# A minibinder for an archaeal EVE domain

An arginine stands on one of the target's helices, offering a charged tip for hydrogen bonds and a long stem for nonpolar contact. Nearby lie a hydrophobic surface, an acidic loop and a basic loop. The target is an EVE domain-containing protein from a Candidatus Bathyarchaeota archaeon, and the binder is a helical protein of 90 residues. Every structure and outcome here is computed, with nothing measured in a lab.

Target: MVQLSNSGVKYWRITVDHPIQTDDTFEYKSLILGDWLRHDYISIGDENPEQASRKRFNEMQNGDKIAVVVDGCLWAVGEIKGFVHRIERKPLHSVRRNVIWYKIARAKLDCFDVPLKTKLANPNTVMSINEKDWNKIVEQLYTKCPEI

Starting binder: MTEKEARKITFKARREFGLEAASNPKAFNKKVKEKGEAELVIEVLRKMKEVLKDEKLRKLFKKKFALMMDFIMEDEKAKKKVKEFLEEVL

The two are predicted to dock like this:
């Protein structure tokens, strides 16, 4: 039986990882995050292609859902709209996937239910989440974070 | 000024730039279209002018500034204007 629901769609949470070893500060993360939200993409570094988060980044498919969490806040929800590709001229975060952003907003993770907050705050760059948690993210983001 | 103080100033200036872009990307894109990449970056650099004037601090941060500027700027003419501004401050 073919269902029109999200039965084949996967759900992901991504944070900003950056390859520069020194001072891993929100400074670099905010610049990368800003660029994502301005130009409709997500990215990961090309330095460790065998890293689990890089493999998960490559496994994403068009239509999969994505939640962006950086520095204790959820910044956006959207969907994957493109193949993984590399931007040769960029020294940082050169592996990209284009996205469609459904909502760009800043929501402190503290406003989400504690089990959900814990999952979203996980330090892994890319991790899968289940549909139940995705639905809670969307519901709480829309009800607790007014439109910009 | 100490290295710690310089890190605070430069961190704040660049963080504010990134947060503005992330918080309201469409408005930020409009601002970039109206003012250009170079003017916006130069506004950030003016906030750290005292760090840039100190030769030892400037050398310490130079590589990090160059890498970040190369990442966030696309327009080669704008990159040239920023380099010229930095040479005037130096």
């Amino acid at each position: 039986m073919v269902q029109l629901s999200n039965s084949g769609v996967k759900y992901w949470r991504i944070t900003v990882d950056h390859p520069i070893q020194t001072d891993d500060t929100f400074e670099y993360k905010s610049l990368i995050l800003g660029d994502w939200l301005r130009h409709d993409y997500i990215s990961i570094g090309d330095e460790n292609p065998e890293q689990a988060s890089r493999k998960r980044f490559n496994e994403m498919q068009n239509g999969d859902k994505i939640a962006v969490v950086v520095d204790g806040c959820l910044w956006a929800v959207g969907e994957i709209k493109g193949f993984v590709h590399r931007i040769e001229r960029k020294p940082l975060h050169s592996v990209r996937r284009n996205v469609i952003w459904y909502k760009i907003a800043r929501a402190k993770l503290d406003c989400f239910d504690v089990p959900l907050k814990t999952k979203l705050a996980n330090p892994n760059t890319v991790m899968s989440i289940n549909e139940k948690d995705w639905n809670k993210i969307v519901e709480q983001l829309y009800t607790k974070c007014p439109e910009i | 000024m100490t290295e710690k103080e310089a890190r605070k100033i430069t961190f704040k200036a660049r963080r504010e730039f990134g947060l503005e872009a992330a918080s309201n990307p469409k408005a930020f894109n409009k601002k970039v279209k109206e003012k250009g990449e170079a003017e916006l970056v130069i506004e950030v650099l003016r906030k750290m002018k005292e760090v840039l004037k100190d030769e030892k601090l400037r050398k310490l941060f130079k590589k990090k500034f160059a890498l970040m500027m190369d990442f966030i700027m696309e327009d080669e003419k704008a990159k040239k204007k920023v380099k010229e501004f930095l040479e005037e401050v130096l």

That arginine is the target's R38, which the binder meets with A21, P25, F28 and N29. Each design alters the best design so far and is compared with it.

## The binder's loop and first helix

E34K/E74D is predicted to bind better, and both substitutions are kept. Position 34, on helix 2, makes no lasting target contact with either side chain. In the loop after helix 4, the shorter D74 retains the glutamate's salt bridges to the target's R89 and K90. This design alone cannot assign the credit.

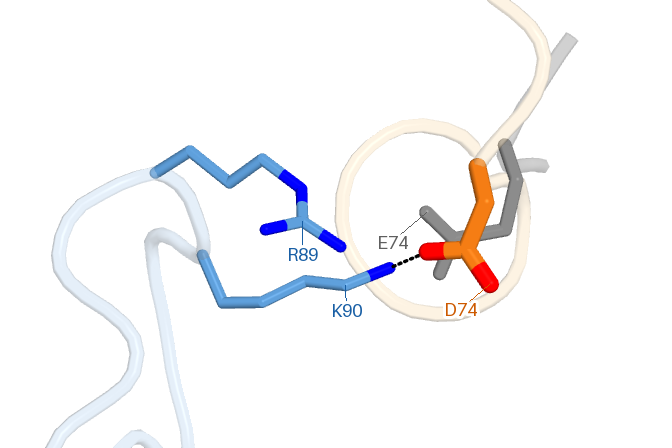
E74D beside the target's R89 and K90, with the old side chain gray, the new one orange and target residues blue. Dashes in these pictures mark polar contacts in a single prediction; the text goes by what most predictions agree on, which may be fewer bonds.

The reversal D74E is predicted to be harmful, so D74 stays. Glutamate still pairs with the target's R89 and K90, but the binder's K64 leaves the target's T25. Aspartate therefore helps here, perhaps by holding the same charge on a shorter tether.

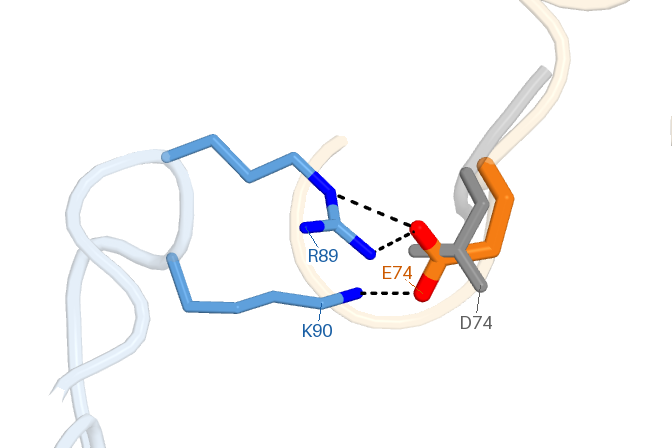
D74E with the target's R89 and K90.

With R14T, on helix 1, predicted binding improves, and the substitution is carried forward. Arginine rested against the target's L31. Threonine keeps that contact, adds F26 and hydrogen-bonds to the backbone of E27. The binder's R7 also gains a hydrogen bond to the target's T25, and its T10 reaches F26. A compact side chain probably lets the helix settle closer.

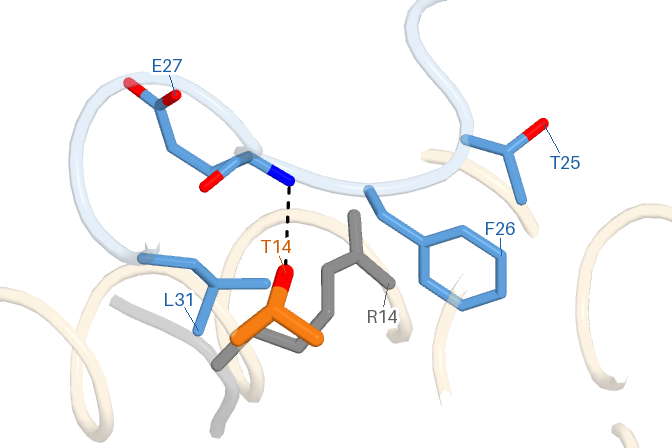
R14T among the target's T25, F26, E27 and L31.

## Helix 4 and the surface around R38

L67Y is predicted to be harmless, but with no gain it is not adopted. On helix 4, leucine lies against the target's P91 and L92, while tyrosine touches I20 and L92. One nonpolar contact seems to replace another.

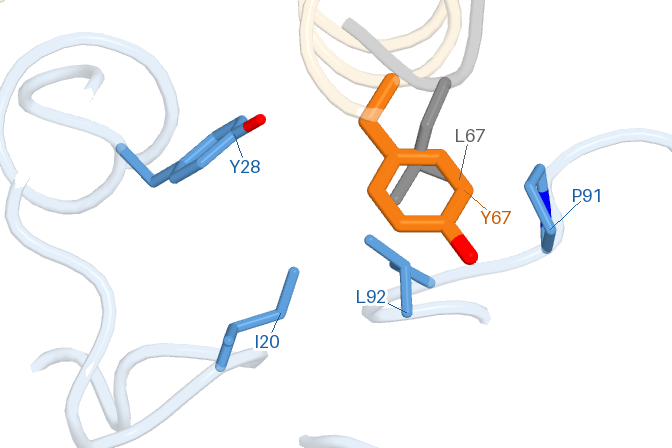
L67Y near the target's I20, Y28, P91 and L92.

F28E, on helix 2, is predicted to bind far worse. Phenylalanine lay against the target's R38, and the variant has no reliable placement on the target. An acid might seem a natural partner for arginine, but it apparently cannot replace the fit of the ring.

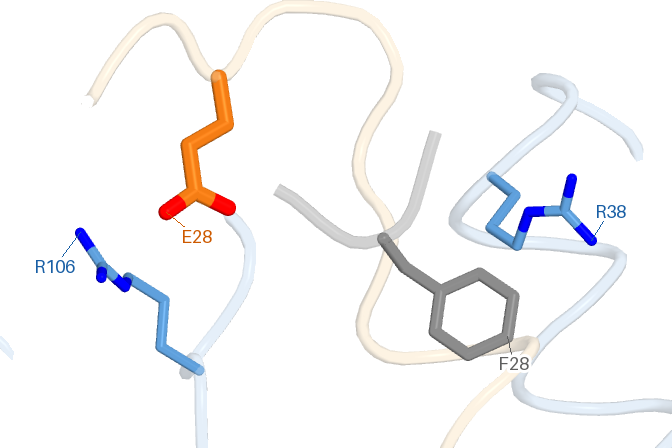
F28E laid onto the earlier design's pose, with the target's R38 and R106.

Predicted binding falls with F71R. On helix 4, phenylalanine covered the target's L31 and I32, with a backbone hydrogen bond to K90. Arginine bonds to L31's backbone but brings positive charge near R38, and the binder shifts. Lost hydrophobic contact and repulsion probably both contribute.

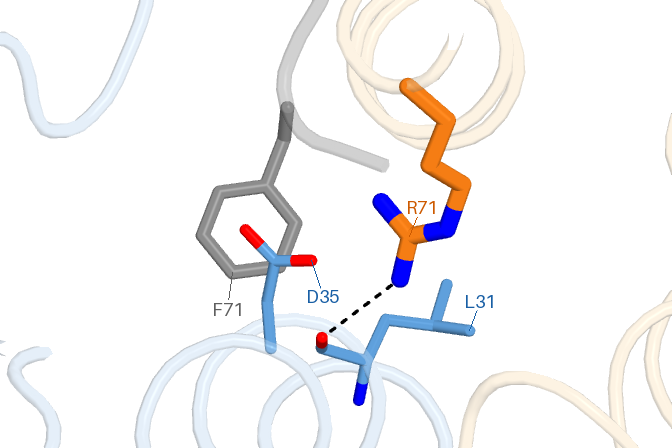
F71R with the target's L31 and D35, the old binder laid onto the new pose.

N29I/F71L is predicted to be very harmful, and its binding arrangement is uncertain. N29, on helix 2, hydrogen-bonded to the side chain and backbone of the target's R38, which an isoleucine side chain cannot do. Leucine at 71 offers less surface for the target's L31 and I32. Either substitution, or both, could be responsible.

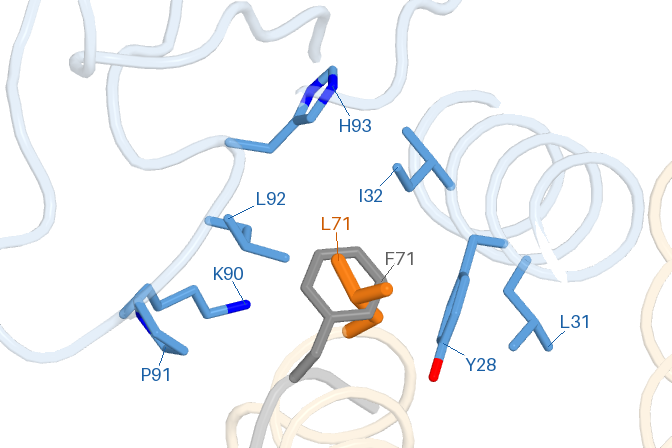
F71L among the target's Y28, L31, I32 and K90 to H93.

A21S, a small change on helix 1, is predicted to bind worse. Alanine nestled against the target's G34 and R38, whereas serine only grazes them and S30. Glycine allows a close approach, and the spot may have little tolerance for an added hydroxyl.

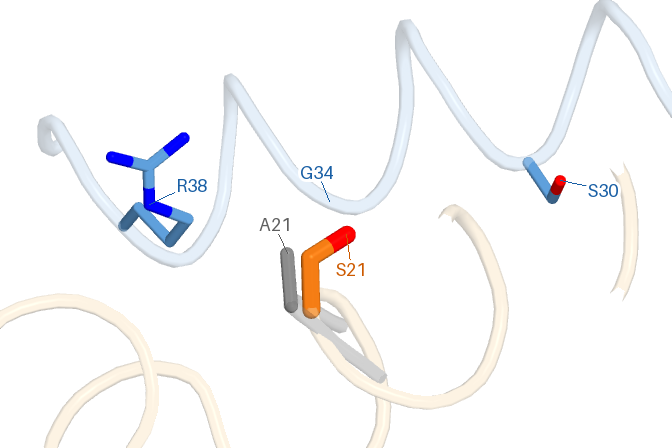
A21S facing the target's S30, G34 and R38.

For P25Y/F65T, predicted binding is far worse, with no dependable pose. The binder's P25, on helix 2, fitted against the target's L37, R38 and I104, and F65, on helix 4, touched F26. Tyrosine may crowd the first patch and threonine may underfill the second, but their effects cannot be separated.

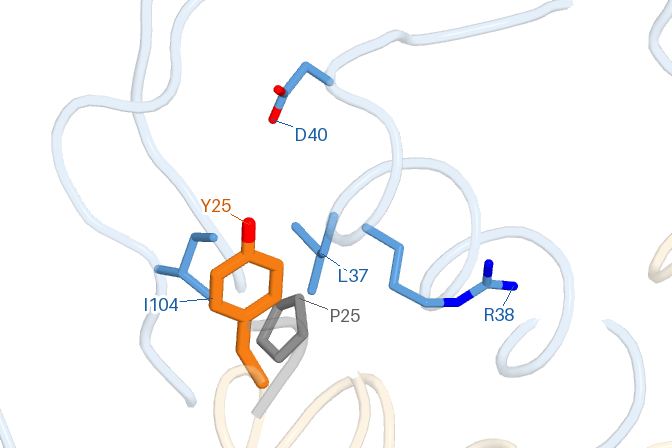
P25Y with the target's L37, R38, D40 and I104.

## Along the binder's first and fourth helices

L19F/D74N leaves predicted binding about level and is not kept. On helix 1, phenylalanine preserves leucine's contacts with the target's S30 and W75 and adds the target's L33 and D71. Neutral N74 gives up the salt bridges to the target's R89 and K90, only brushing H39 and K90. A gain may offset a loss, or both may matter little.

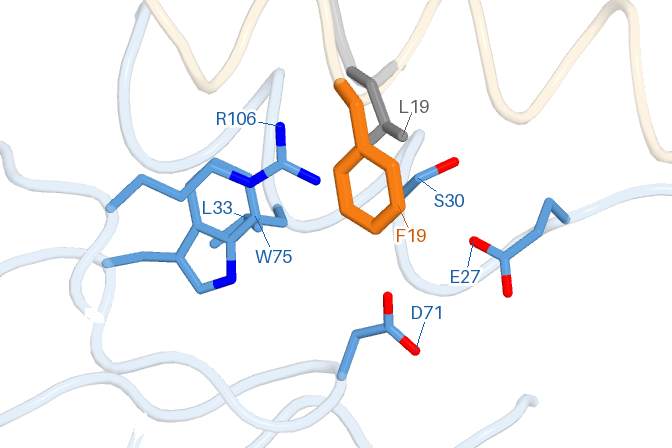
L19F near the target's S30, L33, D71, W75 and R106.

L67F is predicted to be harmful. The ring keeps the target's L92 but trades P91 for Y28, while the binder's T10 and F65 lose the target's F26. Since tyrosine was tolerated, size alone is no explanation. Where the ring settles may matter more.

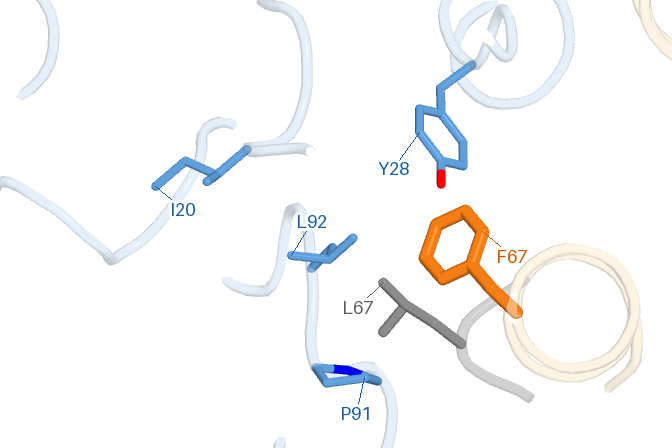
L67F near the target's I20, Y28, P91 and L92.

T14L/A21K is predicted to bind much worse. L14 loses threonine's backbone hydrogen bond to the target's E27 and its contact with F26, and scarcely reaches L31. K21 puts a long, positive side chain against the target's R38, where alanine fitted, and the binder moves. Both are plausible causes.

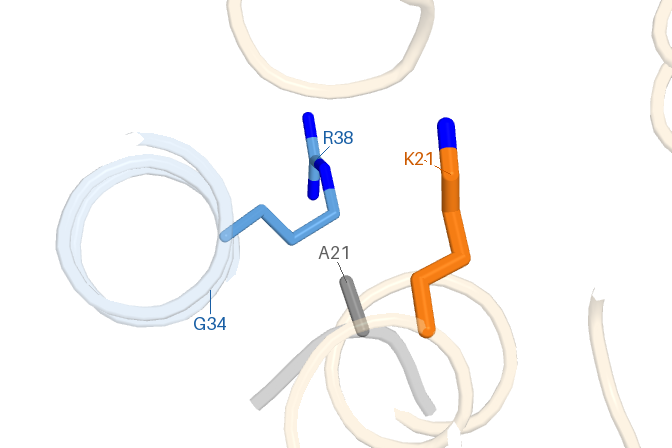
A21K with the target's G34 and R38.

K64M, on helix 4, lowers predicted binding. Lysine lay along the target's D23, T25 and F26, but methionine meets Y28 instead. Although no salt bridge is lost, a positive side chain may still suit this acidic loop better.

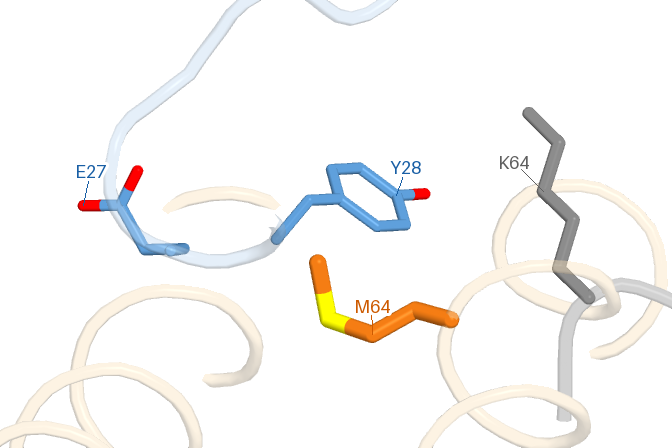
K64M with the target's E27 and Y28, the old binder laid onto the new pose.

## R38 and the acidic loop

F28M is predicted to bind about as well, so phenylalanine stays. Methionine also rests against the target's R38, and the binder's M48 gains contact with F26. A long, flexible nonpolar chain can apparently stand in for the ring.

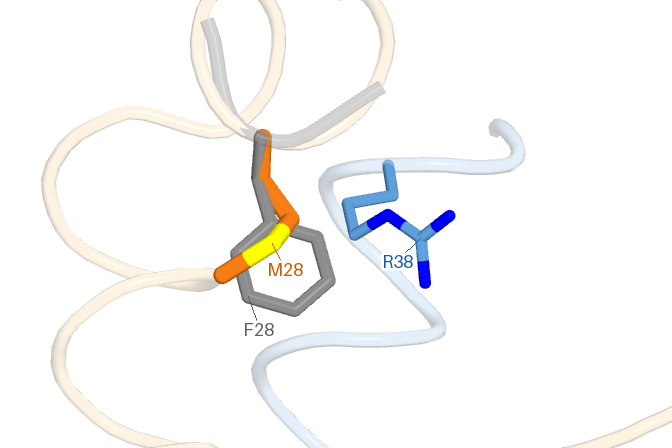
F28M against the target's R38.

R7W is predicted to be harmless and is likewise set aside. On helix 1, arginine formed a salt bridge with the target's D24 and a hydrogen bond with T25. Tryptophan lies against both and bonds to D24's backbone, which seems to compensate for the missing charge.

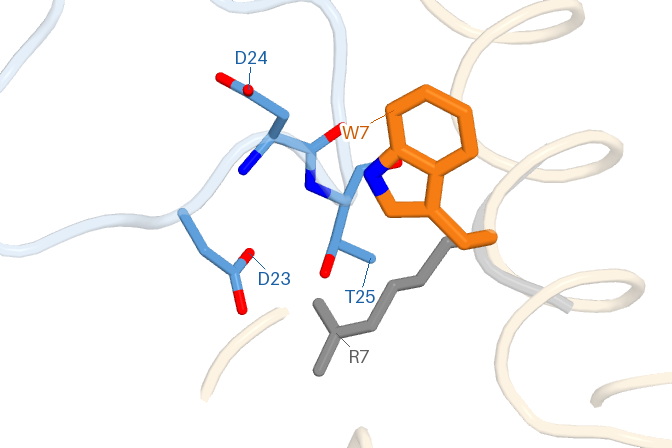
R7W beside the target's D23, D24 and T25.

With F28L, predicted binding drops steeply. Leucine still touches the target's R38, but elsewhere the binder's R7, T10 and L19 lose their links to the target's T25, F26 and S30, respectively. The local contact does not explain the drop. Leucine's shorter, branched shape may fit less well than phenylalanine or methionine.

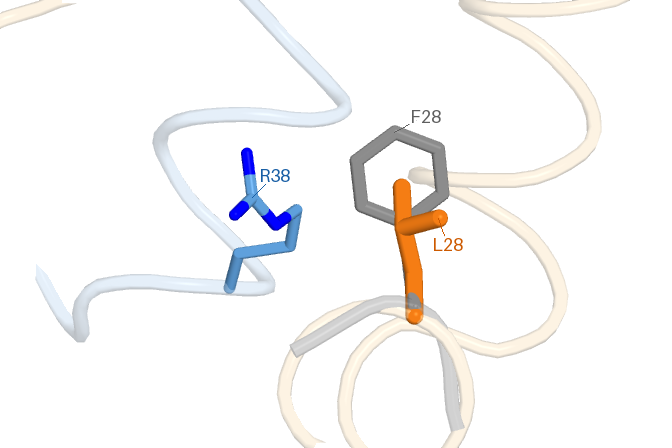
F28L against the target's R38.

## What this target wants

The best design overall is R14T/E34K/E74D. It has a confidently modelled interface and is predicted to bind far better than the starting binder.

Final binder: MTEKEARKITFKATREFGLEAASNPKAFNKKVKKKGEAELVIEVLRKMKEVLKDEKLRKLFKKKFALMMDFIMDDEKAKKKVKEFLEEVL

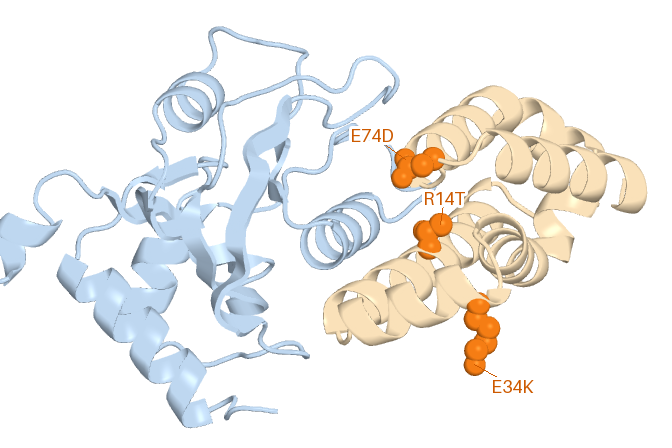
The final complex, with the target pale blue, the binder pale orange and side chains that differ from the start as orange spheres.

Around the target's R38, the predictions favor a small alanine at binder position 21 and phenylalanine or methionine at 28. P25 and the hydrogen-bonding N29 look worth keeping, though they were changed only alongside other residues.

The target's F26, L31 and I32 call for nonpolar cover, which the binder's F65, M68 and F71 supply. Along the acidic loop, the predictions favor a compact threonine at binder position 14 and lysine at 64, while 7 accepts arginine or tryptophan. At the basic loop, they prefer aspartate to glutamate at 74, and leucine or tyrosine to phenylalanine at 67.

The predictions argue against positive charge near the target's R38, serine at binder position 21, and glutamate or leucine at 28. Even substitutions that keep the same chemical character can be costly here, so shape deserves as much attention as charge or hydrophobicity.